The target is a 2OG-Fe(II) oxygenase from Methylophilaceae, or possibly one domain of it. The site spans two helical stretches and the loop leading into the second of them. The binder is an antibody Fv.

Target sequence: MTSPTLQHSISTITDNIAKQGYAVIEQFLNPQEIACLATHAKFLQNAGEMHKATTGITKVENPTLRGDFIHWIDASDASEAEIDYLNLMSELQQAINQAFFLGLFEFESHFAIYPPGAGYQKHLDQFIGKSERKISSILYLNDDWKAEDGGQLRMYLDENDTTRFIDITPQAGKMVVFLSSDFLHEVLPANRERMSITGWFRARSLNS

Starting Fv: VH: QVQLVQSGAEVKKPGASVKVSCKASGYTFIDEYMHWVRQAPGQGLEWIGKINTVTEFPHFNQKFEDRATLTVDRSTSTVYMELSSLRSEDTAVYYCAKRVKVKKVYWGQGTTVTVSS VL: DIQMTQSPSSLSASVGDRVTITCRTSGNIKNYLAWYQQKPGKAPKLLIYNNKSSKDAVPSRFSGSGSGTDYTLTISSLQPEDFATYYCQHFYSTPYTFGGGTKVEIK

Heavy- and light-chain residues carry the prefixes H: and L:, and target residues carry none. Numbering is sequential along each chain, not by an antibody scheme. All structures and binding changes come from a computational model, and none has been observed experimentally. Each mutant is built on and compared with the baseline, the best design up to that point.

## Mutant 1

For H:T55D/H:K103P, the predicted change in binding is a large decrease. In the baseline, H:T55 in CDR-H2 rests against A35, and H:K103 in CDR-H3 forms a salt bridge with D77. The mutant cannot be placed reliably on the target, so its contacts are unknown. A charge beside A35, the removal of the lysine or the proline's restricted backbone could each be responsible.

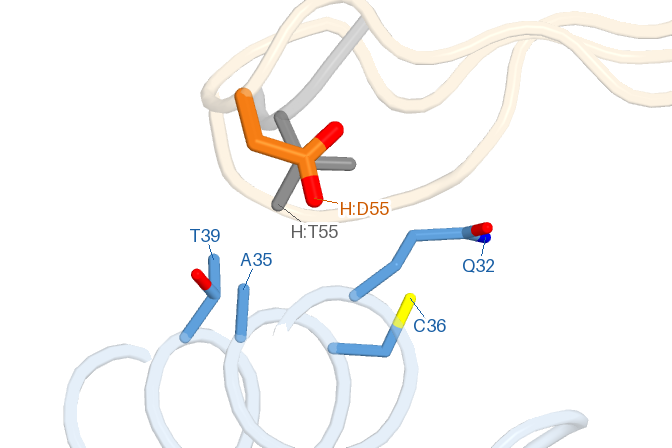
H:T55D near Q32, A35, C36 and T39, with the old side chain in gray, the new one in orange and target residues in blue. Only one of the repeated predictions is pictured each time, with dashes for its possible hydrogen bonds; a bond that most other predictions lack is treated as absent in the text.

## Mutant 2

Carrying H:T55L/L:F91Y, the binder is expected to attach more firmly. Leucine keeps the contact with A35 and also reaches C36, a patch suited to a nonpolar side chain. In CDR-L3, L:Y91 lies against I83 as the phenylalanine did, and L:Y96 gains a contact with E80. Neither substitution can be credited alone, and both enter the baseline.

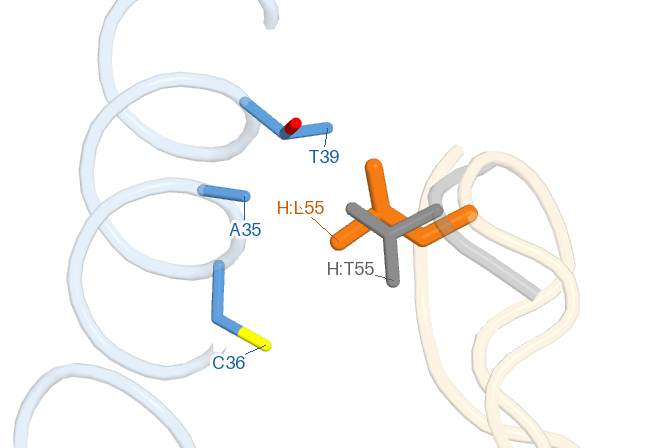
H:T55L beside A35, C36 and T39.

## Mutant 3

Of the baseline and the L:Y32W mutant, the better predicted binder is the mutant. The CDR-L1 tyrosine touches only I83, whereas tryptophan covers A75, I83, L86 and N87 and hydrogen-bonds to N87. The larger ring probably buries more of this mostly nonpolar surface while still offering a polar group. The hydrogen bond from L:N50 also moves from the backbone of S76 to that of A75. L:W32 is carried forward.

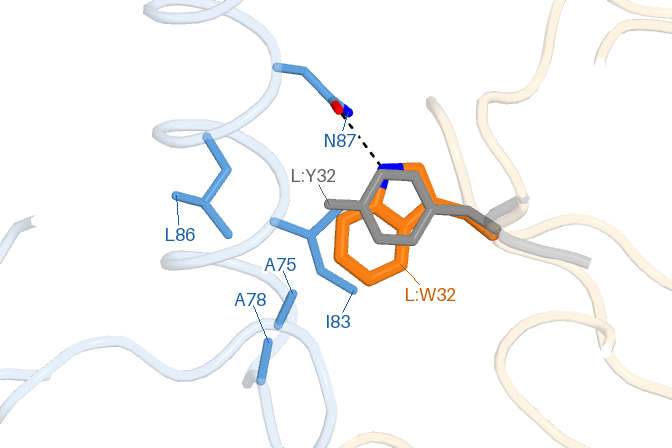
L:Y32W among A75, A78, I83, L86 and N87.

## Mutant 4

H:I30P/L:K30F is computed to be strongly destabilizing for binding. Proline gives up the contact of H:I30 with F43, and phenylalanine still touches S90 but cannot make the lysine's hydrogen bond. H:R99 also loses its salt bridge with E80. New hydrogen bonds from H:E32 to the backbone of E80 and A81 apparently do not compensate. The baseline is retained.

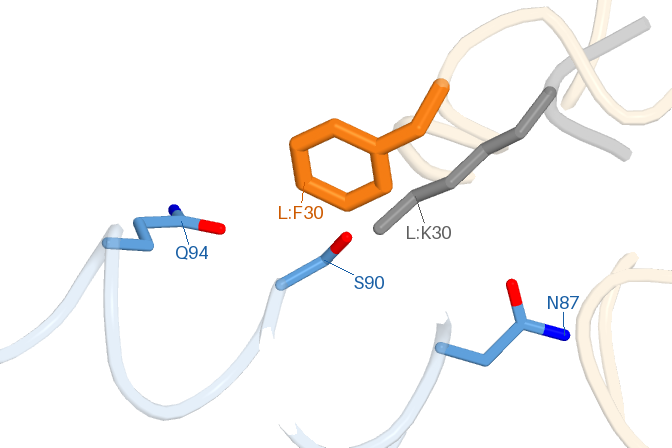
L:K30F near N87, S90 and Q94.

## Mutant 5

For H:D31S/H:R99I, the model predicts essentially no change in binding. H:D31 contacts T39, H40 and F43 and hydrogen-bonds to H40, while serine keeps only F43. H:I99 merely grazes E80, the arginine's salt-bridge partner, and H:I30 leaves F43. A new salt bridge between L:K30 and E91 may offset some of this, but the contacts do not fully explain the tolerance. Neither substitution is kept.

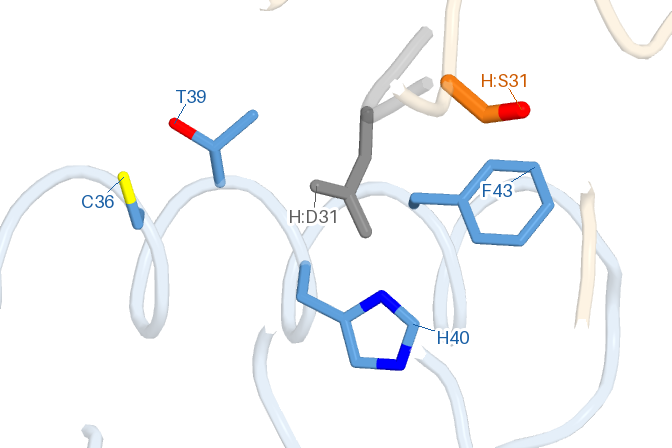
H:D31S near C36, T39, H40 and F43.

## Mutant 6

With L:K30Y/L:W32Y, the binder is expected to attach far less firmly. L:Y30 hydrogen-bonds to Q94 in place of S90. L:Y32 touches I83 and N87 but loses A75, L86 and the hydrogen bond to N87. Since this reverses the substitution isolated in mutant 3, it probably accounts for part of the decline. The baseline stands.

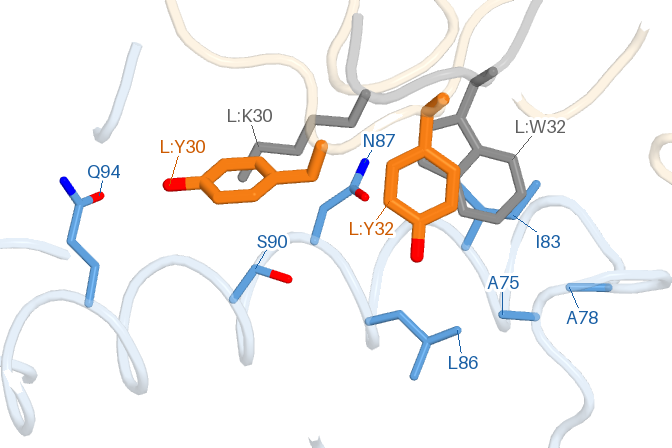
L:W32Y and L:K30Y with A75, A78, I83, L86, N87, S90 and Q94.

## Mutant 7

Between the baseline and L:Y91I, the prediction favors the baseline, which is retained. The tyrosine ring sits against I83, whereas isoleucine only brushes I83 and N87. Nonpolar character alone seems insufficient here, and the reach and flat face of a ring probably matter.

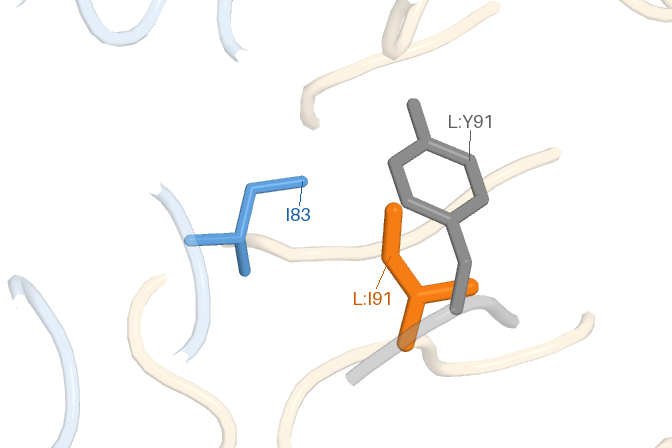
L:Y91I beside I83.

## Mutant 8

H:K101Y/L:Y91F is predicted to destabilize binding severely. H:K101 lies along D77 and A78 and forms a salt bridge with E49. Tyrosine adds contacts with H40 and S79 but removes a positive charge from an acidic neighborhood. L:F91 still meets I83, and L:K30 gains a salt bridge with E91. The lost charge is a plausible cause, though the lost hydroxyl at L:91 may contribute. Both substitutions are dropped.

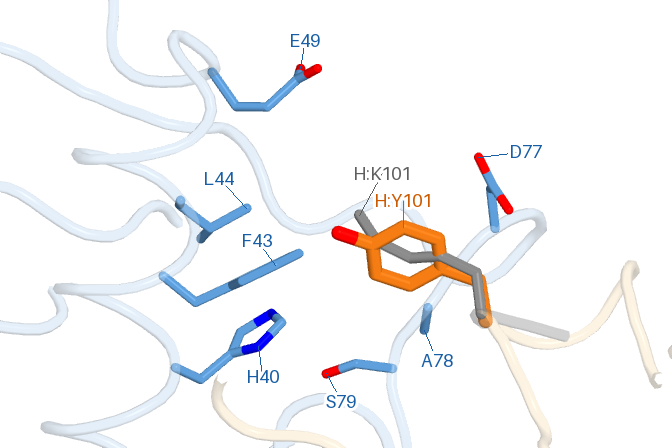
H:K101Y among H40, F43, L44, E49, D77, A78 and S79.

## Mutant 9

For H:F57Y, computed binding is about unchanged. Either ring at this CDR-H2 position leans on Q32, and the added hydroxyl finds no hydrogen-bond partner on the target. The baseline keeps phenylalanine.

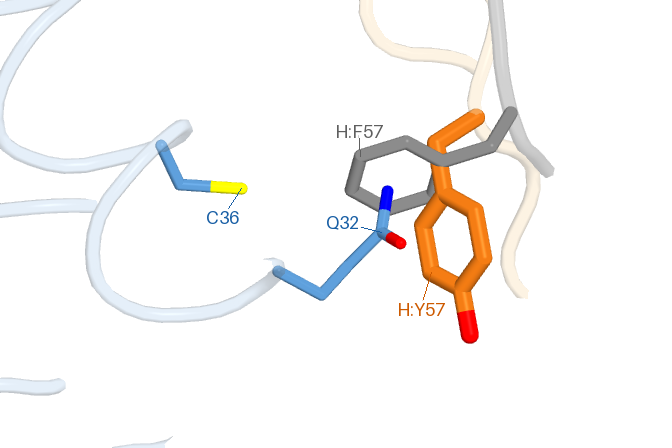
H:F57Y near Q32 and C36.

## Mutant 10

Carrying H:Y27H/H:Y33T/H:L55I, the binder is expected to hold the target less firmly. H:27 makes no lasting target contact with either residue, and H:T33 touches E80 as the tyrosine does. H:I55 retains A35 but loses C36, suggesting that leucine's shape fits better, although the three effects cannot be separated. The baseline is unchanged.

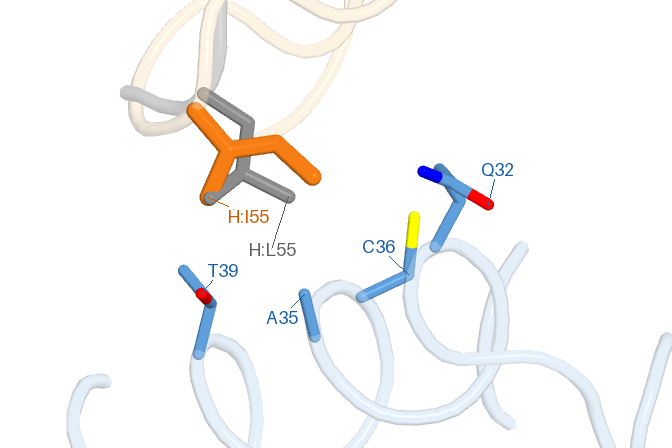
H:L55I near Q32, A35, C36 and T39.

## Mutant 11

Of the baseline and H:Y33K/L:W32M, the baseline is by far the better predicted binder and is kept. The mutant removes two aromatic rings, one against E80 and one spanning A75, I83, L86 and N87. It yields no trustworthy binding geometry, so new contacts cannot be assigned. Methionine lacks tryptophan's broad face and hydrogen-bond donor, which may be part of the reason.

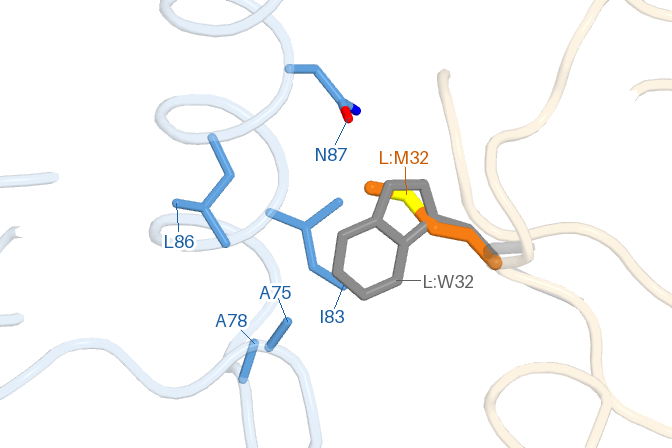
L:W32M laid onto the earlier design's pose, with A75, A78, I83, L86 and N87.

## Mutant 12

H:I30K/H:K101R/L:Y49S is modelled as destabilizing for binding. H:K30 has only a marginal contact with F43, and the framework substitution L:Y49S removes a faint one with S76. H:R101 preserves the salt bridge with E49 and the contact with D77 but loses A78. The salt bridge from H:R99 to E80 also disappears. Several small losses may add up, and none of the substitutions is adopted.

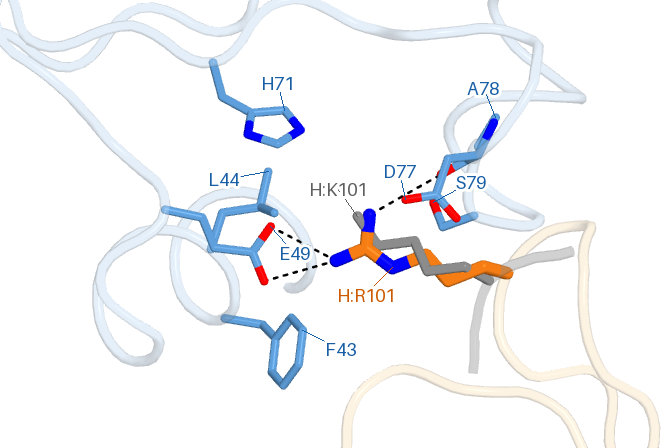
H:K101R among F43, L44, E49, H71, D77, A78 and S79.

## Mutant 13

For H:Y33R, the predicted change in binding is a decrease. Arginine touches E80, as tyrosine does, but forms no salt bridge with it, so the contacts alone do not explain the result. E80 already pairs with H:K50 and H:R99, and may gain more from a neighboring ring than from another cation. Tyrosine stays.

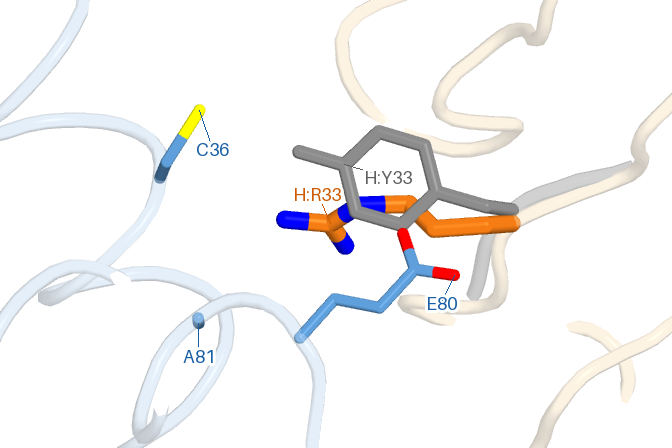
H:Y33R near C36, E80 and A81.

## Mutant 14

With H:F57V, the binder is expected to attach with about equal firmness. Valine maintains the contact with Q32 despite its smaller size. Together with mutant 9, this suggests that the position does not depend on a ring. The baseline remains in place.

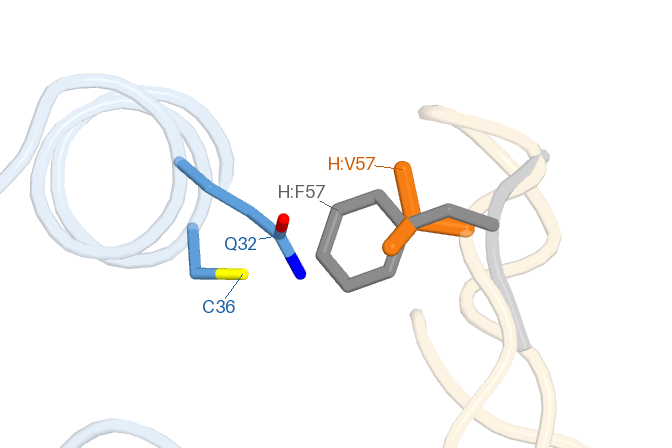
H:F57V near Q32 and C36.

## Mutant 15

Between the baseline and H:I30P, the stronger predicted binder is the baseline, which is retained. The isoleucine in CDR-H1 lies against F43, while proline has no persistent contact with the target. L:K30 gains a salt bridge with E91, but this apparently does not make up for the lost packing or a change in loop shape.

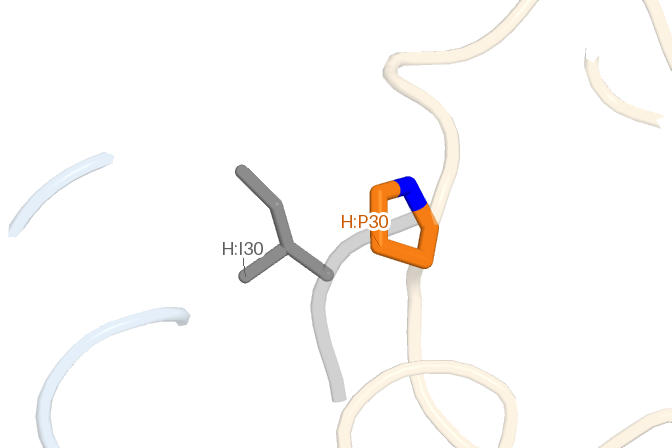
H:I30P with the old binder laid onto the new pose, where no target residue is close enough to be drawn.

## Mutant 16

H:I30P/H:D31V/L:Y92F is predicted to be stabilizing for binding. H:P30 again leaves F43. H:V31 gives up the aspartate's contacts with T39 and H40 but presents a nonpolar side chain to F43, which H:V100 now touches too. L:F92 keeps both the packing and the backbone hydrogen bond with N87, and adds a contact with M1. New hydrogen bonds link the H:K103 backbone to D77 and L:N50 to the S76 backbone. Because H:I30P alone is unfavorable, the gain presumably comes from the other substitutions or from the combination. All three are carried forward.

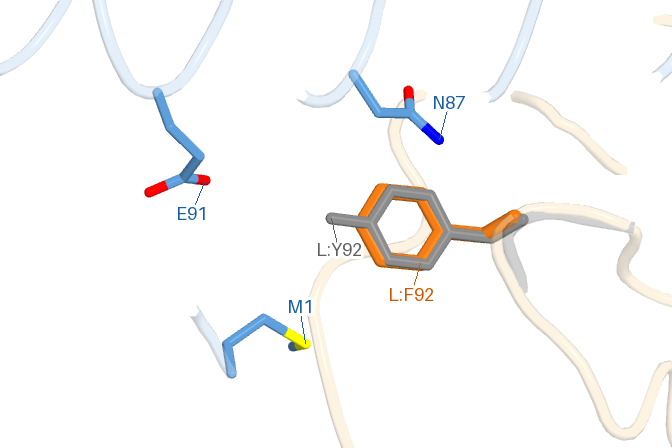
L:Y92F near M1, N87 and E91.

## The resulting design

Mutant 16 is the best design overall and is predicted to bind far better than the starting Fv, with a confidently modelled interface. It carries H:I30P/H:D31V/H:T55L/L:Y32W/L:F91Y/L:Y92F.

Final Fv: VH: QVQLVQSGAEVKKPGASVKVSCKASGYTFPVEYMHWVRQAPGQGLEWIGKINTVLEFPHFNQKFEDRATLTVDRSTSTVYMELSSLRSEDTAVYYCAKRVKVKKVYWGQGTTVTVSS VL: DIQMTQSPSSLSASVGDRVTITCRTSGNIKNWLAWYQQKPGKAPKLLIYNNKSSKDAVPSRFSGSGSGTDYTLTISSLQPEDFATYYCQHYFSTPYTFGGGTKVEIK

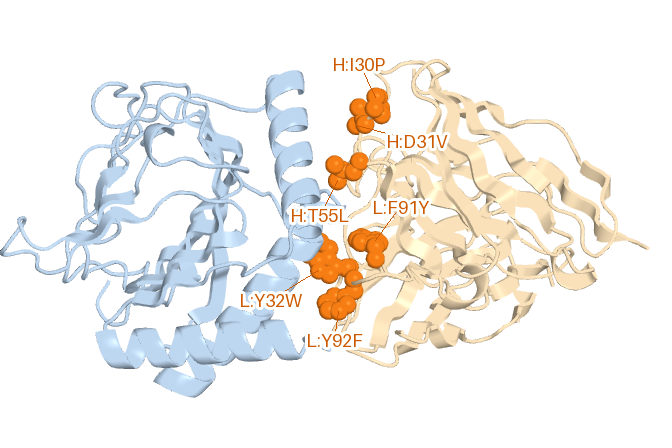
The final complex, with the target in pale blue, the binder in pale orange and the side chains that differ from the start as orange spheres.

## What the target favors

The predictions favor aromatic light-chain residues around I83 and N87. Tryptophan at L:32 has the clearest support, combining broad nonpolar coverage with a hydrogen bond. A ring at L:91 is preferred to isoleucine, and L:F92 extends the interface to M1. On the other helix, the best design places leucine at H:55 against A35 and C36, and valines at H:31 and H:100 against F43, although these appear only through combined substitutions. H:57 accepts phenylalanine, tyrosine or valine.

The acidic stretch from D77 to E80 is met by polar and basic residues. H:Y33, H:H35, H:K50 and H:R99 surround E80, although H:R99 is replaced without predicted cost in one double mutant. H:K101 to H:K103 follow the target loop and make backbone hydrogen bonds to it.

The model disfavors arginine at H:33, isoleucine at L:91 and proline at H:30 on its own. Every mutant that shrinks L:W32, replaces H:K101 or H:K103, or puts a ring at L:30 also has weaker predicted binding, though always in combination with other substitutions. Extra contacts or an extra charge alone do not ensure a predicted gain.